A surface crowded with charged side chains is difficult to bind, because any polar group that gives up its water needs a new partner. The site examined here, on a ribosomal subunit interface protein from an unclassified Parcubacteria bacterium, posed this problem: its strands and helices were rich in glutamate, arginine and lysine. The binder was a nanobody, numbered sequentially rather than by an antibody scheme. All complexes were modelled, and all binding outcomes were predictions rather than measurements.

Target sequence: MVIKLKGTQLELTPAIEQYVRQKLDSVRRLIVRIDASNVAEADVEIERTTRHHRRGLVYRAEINLALPKELLRAEALSEDIRLAVNEATEELRRQIKKYKAKLETQFRQARKINT

Starting nanobody: QVQLVESGGGLVQPGGSLRLSCAASGSDFSRSDKGWYRQAPGKQRELVAHISRFGSTYYADSVKGRFTISRDNAKNTVYLQMNSLKPEDTAVYYCNEIDPSVRSYSIFDPDAYSSWGQGTQVTVSS

Here is the predicted structure of the unmutated complex.
Amino acid sequence: MVIKLKGTQLELTPAIEQYVRQKLDSVRRLIVRIDASNVAEADVEIERTTRHHRRGLVYRAEINLALPKELLRAEALSEDIRLAVNEATEELRRQIKKYKAKLETQFRQARKINT
Amino acid sequence: QVQLVESGGGLVQPGGSLRLSCAASGSDFSRSDKGWYRQAPGKQRELVAHISRFGSTYYADSVKGRFTISRDNAKNTVYLQMNSLKPEDTAVYYCNEIDPSVRSYSIFDPDAYSSWGQGTQVTVSS
């Protein structure tokens, strides 16, 4: 899985970059069977939505996961960069699990017809 | 209640151009993601283009480089510029939106979209 990481209106420290890569490793493990060619791409943007506020939901994390025949989009806003990344990752994992369940159902139906 | 109204469809020769418009009412337009789907006779609805509320775009491989999605938040309108049209682009084109409260979805899942327009016919034939 390729990870592209972008910061908007904020500086991405090495610690934040490492945290993002660690959280997305859980995503990579979930998709290993459905991305057999290892061509999945995760585009991650972390944005500070305002320059004037120090509190509130000022950080946005957005993840777009491109799979061979799918694009899953997830986002979260939080007062903390790592919380925003964590929440967006969990939303993405929920969509991946839903997609995998849909593929499993389709596989079972196709096997019944062909057997 | 959100209402989406497509316009700009019609008959065009191969290689021609059309610009589709989708006017929205009752929508929190600047906070919703928008898209264009199409349905050819005998086929399922398929994604054509998608634009997030932040301006991020996606295009189906079959239209990439030929079609451009855009939005004008001041006019509550989304557009699809269609260039180099081919007979296989013949379909009913639908605009749609994702409810602003949705935090995650597949852009290819028609059930993720909360509102759909009535559709506009595009026919590419000599």

Each step edited the best design so far, called the parent sequence. Edited positions belong to the binder, and their contact partners to the target.

## Step 1: positions 54 and 105

The edits were F to I at position 54, in CDR2, and Y to Q at 105, in CDR3. F54 had rested against target R60, while Y105 lay against R73 and paired with its backbone. The variant was predicted to bind far less strongly than the parent sequence. No reliable complex emerged. Aromatic rings suit arginine's flat, charged end, and losing either might have mattered.

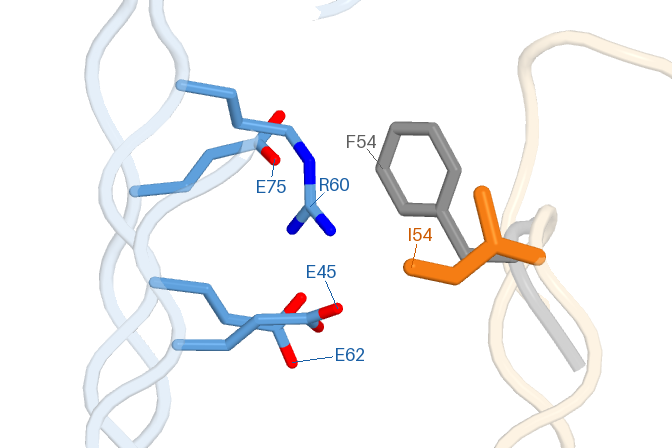
F to I at position 54, overlaid on the earlier pose, with the old side chain gray, the new orange, and target E45, R60, E62 and E75 blue. Each close-up shows one of several predicted models, with close polar atoms joined by dashes; a bond that most other predictions lack is treated as absent in the text.

## Step 2: position 107

I to N at position 107 replaced a CDR3 residue that met target L71 through both side chain and backbone. According to the model, this greatly decreased binding and left the pose uncertain. A polar amide was probably a poor neighbour for leucine.

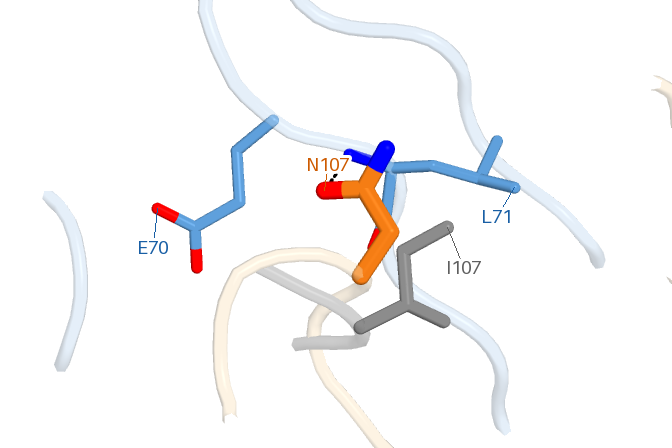
I to N at position 107, with target E70 and L71.

## Step 3: positions 54 and 105

F to R at position 54 and Y to L at 105 replaced the rings beside R60 and R73. The model estimated that binding diminished. R54 formed a salt bridge with E45, binder R53 gained one with E62, and L105 kept the R73 contacts, but binder S104 lost touch with A74 and R94. The new charge pairs apparently did not repay the losses.

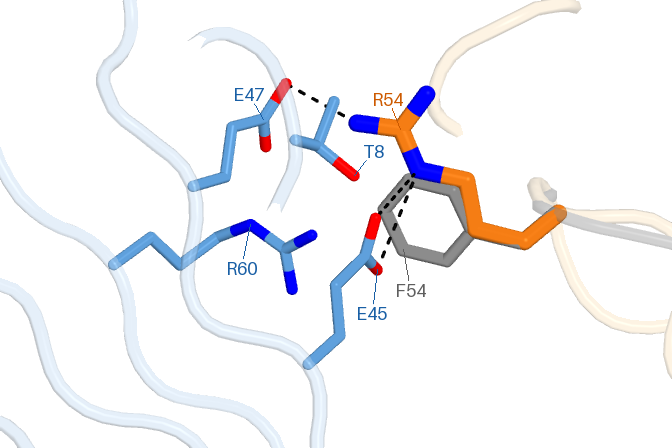
F to R at position 54, the old binder overlaid on the new pose, with target E45, E47 and R60.

## Step 4: positions 54 and 105

F to L at position 54 and Y to R at 105 removed the same rings from R60 and R73. The predicted effect was highly unfavorable. No dependable pose was found; R105 may have repelled R73, although neither edit was isolated.

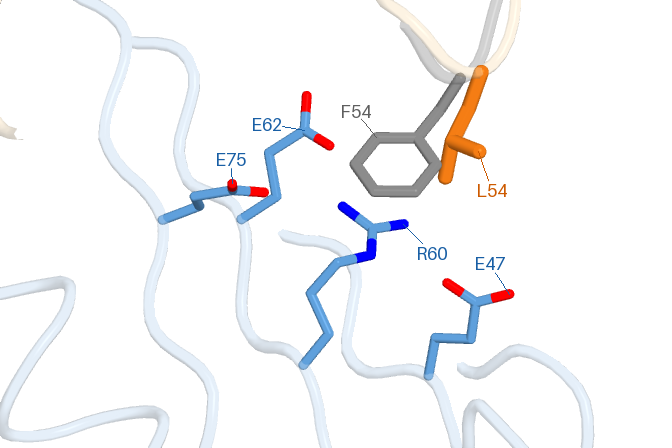
F to L at position 54, overlaid on the earlier pose, with target R60, E62 and E75.

## Step 5: positions 54 and 109

F to D at position 54 replaced the neighbour of R60, and D to Q at 109 a CDR3 residue without a steady partner. Predicted recognition of the target was much poorer. The complex was unresolved, though nearby glutamates might have repelled the aspartate.

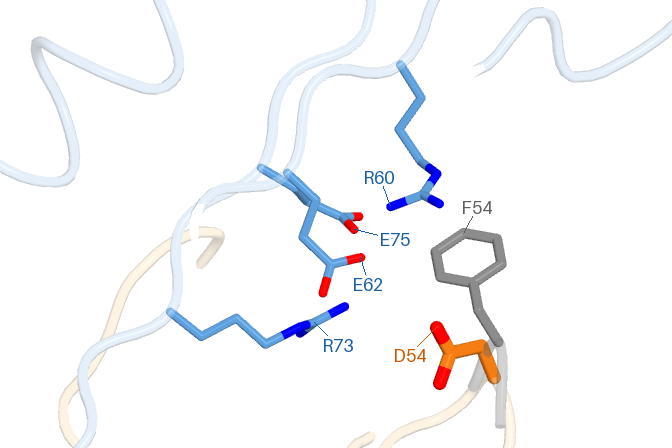
F to D at position 54, with target R60, E62 and E75.

## Step 6: positions 105 and 106

Y to K at position 105 altered the partner of R73, and S to L at 106 a hydrogen-bond partner of E70. The variant was expected to bind far more weakly than the parent sequence. It had no trustworthy pose. Charge repulsion, the missing hydroxyl at 106, or both could have been responsible.

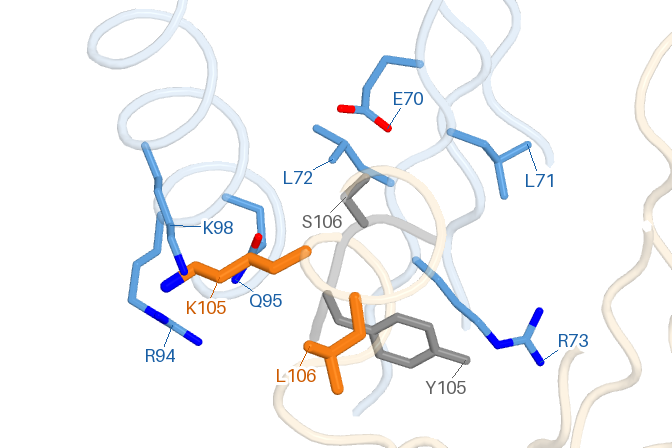
Y to K at 105 and S to L at 106, overlaid on the earlier pose, with target E70 and R73.

## Step 7: position 105

Y to S at position 105 was the sole edit, at the residue lying along R73. In the model, it sharply decreased binding. No credible complex formed, although serine has the same backbone groups, suggesting that the large side chain mattered.

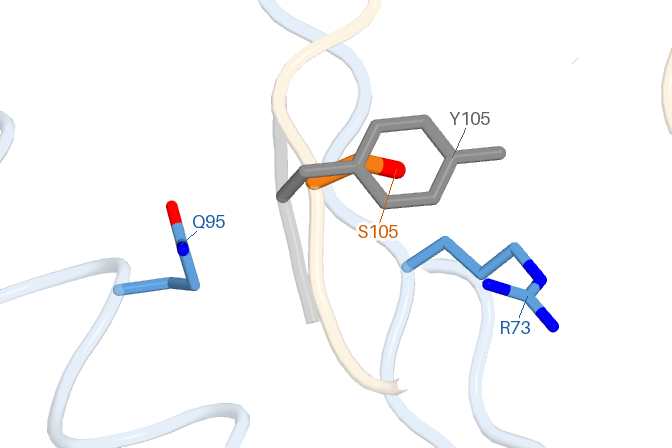
Y to S at position 105, with target R73 and Q95.

## Step 8: positions 58 and 103

Y to W at position 58, in CDR2, changed a contact with L71. R to W at 103, in CDR3, changed a residue that touched E91 and paired with the E75 backbone. The model estimated that binding fell steeply. Placement became uncertain, perhaps because one or both indoles were too bulky.

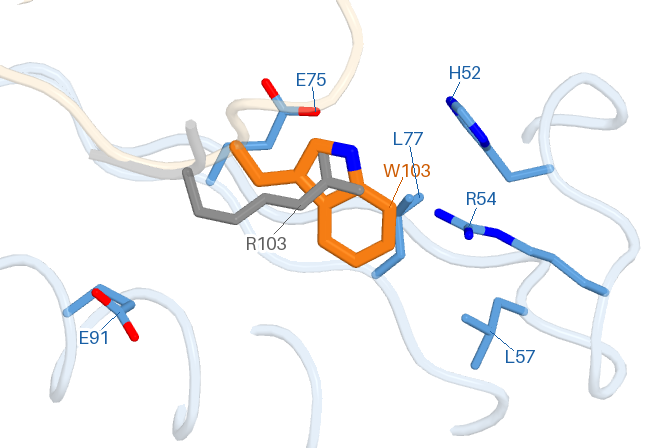
R to W at position 103, with target E75, L77 and E91.

## Step 9: positions 104 and 108

The CDR3 edits were S to G at position 104 and F to N at 108. S104 had touched A74 and hydrogen-bonded to E91, R94 and Q95; F108 had leaned on E70 and L71. The predicted effect was favorable, and the variant became the parent sequence.

G104 bonded to Q95 through its backbone, while N108 touched E70 and bonded to the L71 backbone. Binder R103 gained a salt bridge with E91, S106 settled against E70, and I107 reached R73. The smaller residues may have seated the loop better, though their contributions were not separated.

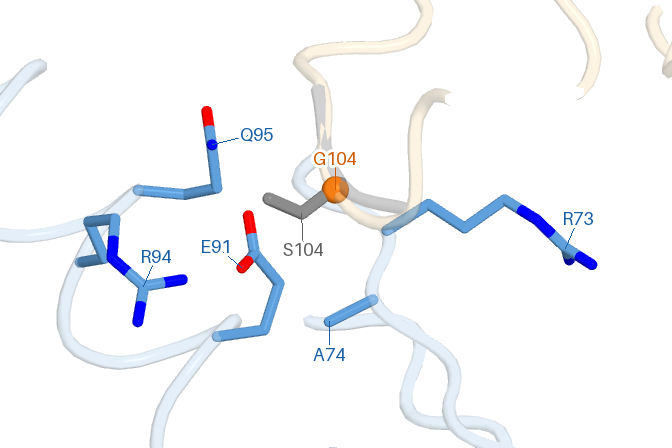
S to G at position 104, with target A74, E91, R94 and Q95.

## Step 10: positions 53 and 56

In CDR2, R to I at position 53 replaced a salt-bridge partner of E75, and S to L at 56 a residue grazing E62. Modelled recognition was far poorer. I53 only brushed target R51, which binder R31 also approached. L56 met E62, and N108 exchanged its L71 bond for one with E70. The lost salt bridge and neighbouring like charges plausibly contributed.

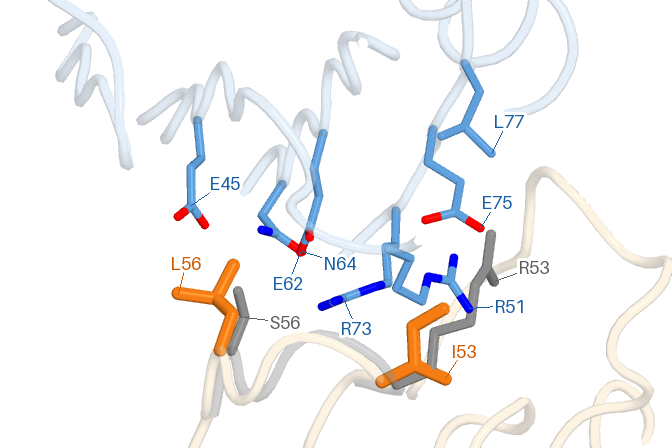
R to I at 53 and S to L at 56, with target R51, E62 and E75.

## Step 11: positions 33 and 105

D to T at position 33, in CDR1, and Y to A at 105 both involved R73, which D33 held by a salt bridge and Y105 lay against. The variant was predicted to bind much less strongly than the parent sequence. No convincing pose appeared, possibly because R73 lost both its countercharge and its cover.

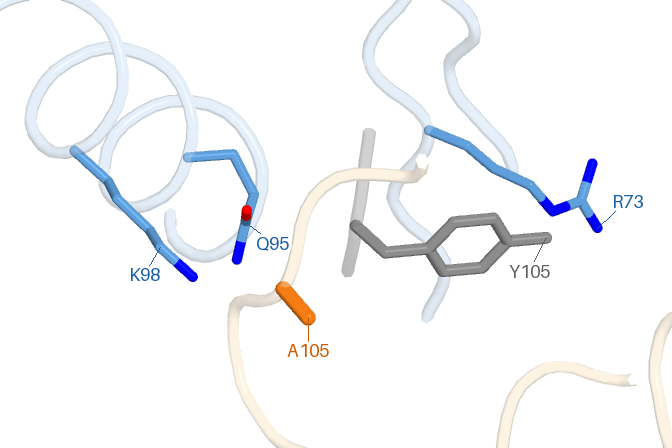
Y to A at position 105, overlaid on the earlier pose, with target R73, Q95 and K98.

## Step 12: positions 104 and 105

G to I at position 104 and Y to I at 105 changed residues bonded through their backbones to Q95 and R73. According to the model, binding decreased greatly. The pose was indeterminate; a branched side chain at 104 may have crowded the helix, and the ring was also gone.

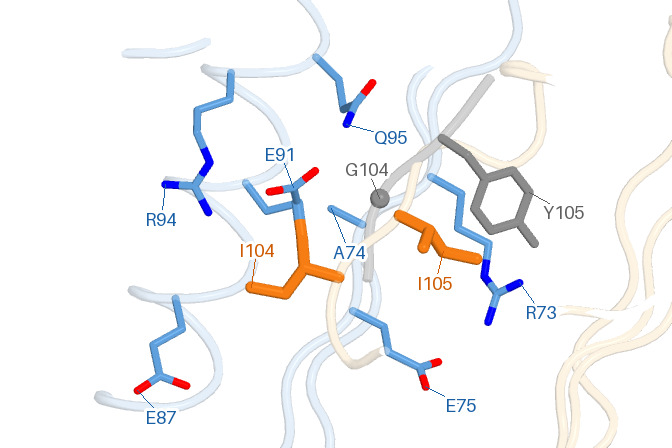
G to I at 104 and Y to I at 105, with target R73, E91 and Q95.

## Step 13: position 54

F to I at position 54, beside R60, was now made alone. The model estimated that it diminished binding. I54 touched R60 and E45, but binder R53 drew near the like-charged R73, and the R103–E91 and I107–R73 contacts disappeared. A flat ring seemed to position the binder better.

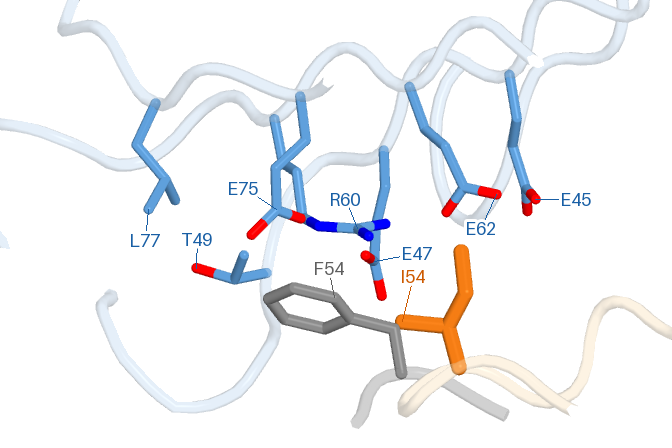
F to I at position 54, with target E45, R60 and E62.

## Step 14: position 107

I to V at position 107 shortened a residue that touched L71 and R73 and paired with the L71 backbone. The computed effect was favorable, and the edit was carried forward. V107 kept its hold on L71 but no longer reached R73, and the D33–R73 salt bridge lapsed. These contacts did not explain the gain.

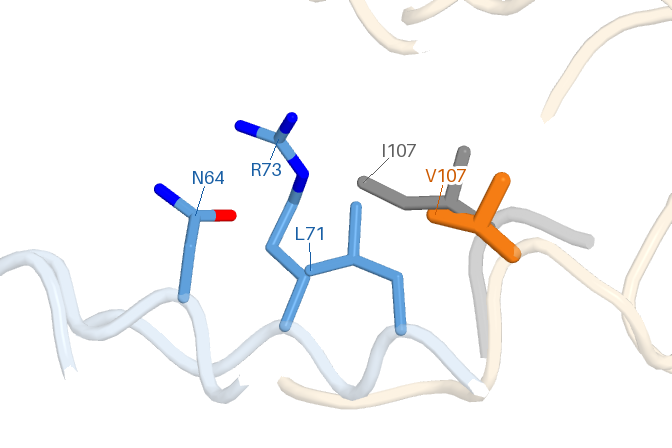
I to V at position 107, with target N64, L71 and R73.

## Step 15: positions 54 and 103

F to Y at position 54 and R to H at 103 changed the neighbour of R60 and the partner of E75 and E91. Predicted recognition was essentially intact, and the parent sequence was retained. Y54 still met R60, and H103 kept the E75 backbone bond while losing E91. Preserving the ring and backbone pairing may have sufficed.

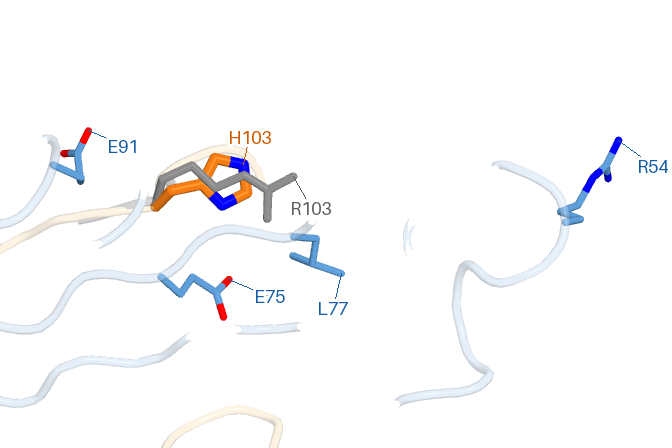
R to H at position 103, with target E75, L77 and E91.

## Step 16: position 105

Y to L at position 105, against R73, was now made alone. The variant was expected to bind far less strongly than the parent sequence, and could not be placed reliably. Nonpolar bulk seemed an inadequate substitute for tyrosine, although leucine had held a pose alongside R54 in the earlier background of step 3.

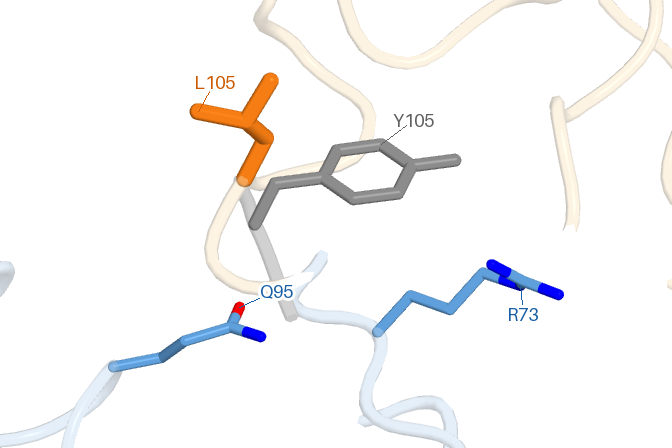
Y to L at position 105, with target R73 and Q95.

## Step 17: positions 104 and 107

G to K at position 104 and V to K at 107 changed the partners of Q95 and L71. In the model, binding decreased sharply and no pose was dependable. Either lysine might have been too long, or repelled by nearby arginines.

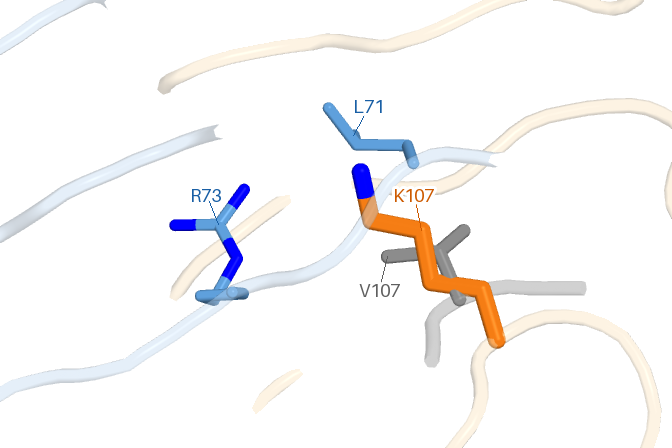
V to K at position 107, overlaid on the earlier pose, with target L71 and R73.

## Step 18: positions 52 and 56

The CDR2 edits were S to V at position 52 and S to I at 56. Both serines had skimmed R73, and S56 also E62. The model estimated that the pair boosted binding, and both were kept.

V52 met N64, and I56 met D43 and N64. The D33–R73 salt bridge returned, binder R53 left E75 and lay against R60, and F54 reached E45, while the S106–E70 packing and N108–L71 bond were lost. Together, the branched side chains probably filled space that the serines had left open.

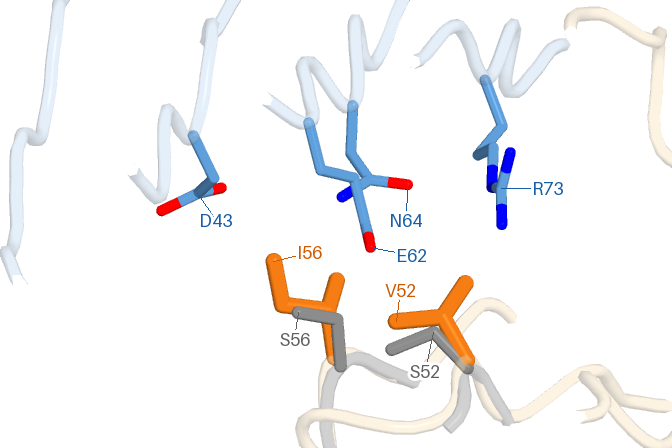
S to V at 52 and S to I at 56, the old binder overlaid on the new pose, with target D43, N64 and R73.

## What the predictions favored

The best design combined the edits from steps 9, 14 and 18. Its interface was modelled with confidence, and it was predicted to bind far better than the starting nanobody.

Final nanobody: QVQLVESGGGLVQPGGSLRLSCAASGSDFSRSDKGWYRQAPGKQRELVAHIVRFGITYYADSVKGRFTISRDNAKNTVYLQMNSLKPEDTAVYYCNEIDPSVRGYSVNDPDAYSSWGQGTQVTVSS

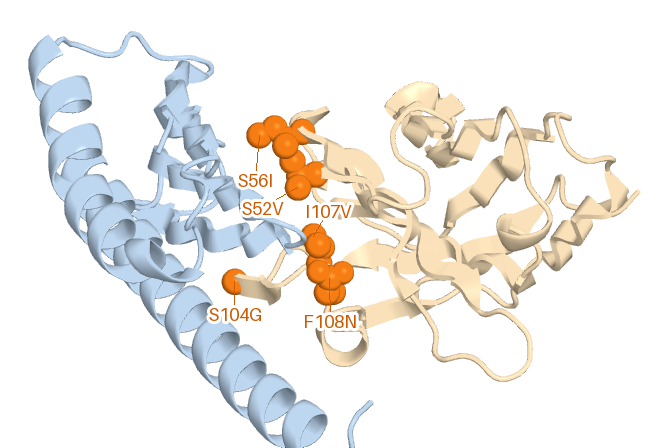
The final complex, with the target pale blue, the binder pale orange and the changed side chains as orange spheres.

The predictions favored a CDR3 whose positions 103, 105 and 107 paired with the target backbone at E75, R73 and L71. They preferred tyrosine at 105, where every design with a replacement fared worse, and a compact nonpolar residue at 107, ideally valine. Glycine at 104 with asparagine at 108 suited the loop, while arginine or histidine appeared acceptable at 103.

In CDR2, they favored an aromatic ring at 54, against R60, and branched nonpolar residues at 52 and 56, near N64 and D43. Around these, binder D33, R53 and D109 paired with target R73, E47 and K98, and Y58 and S106 bonded to E70, although none of these binder residues was edited alone. The clearest things to avoid were losing the ring at 54 or 105 and placing a polar residue at 107, with bulk at 104 also suspect.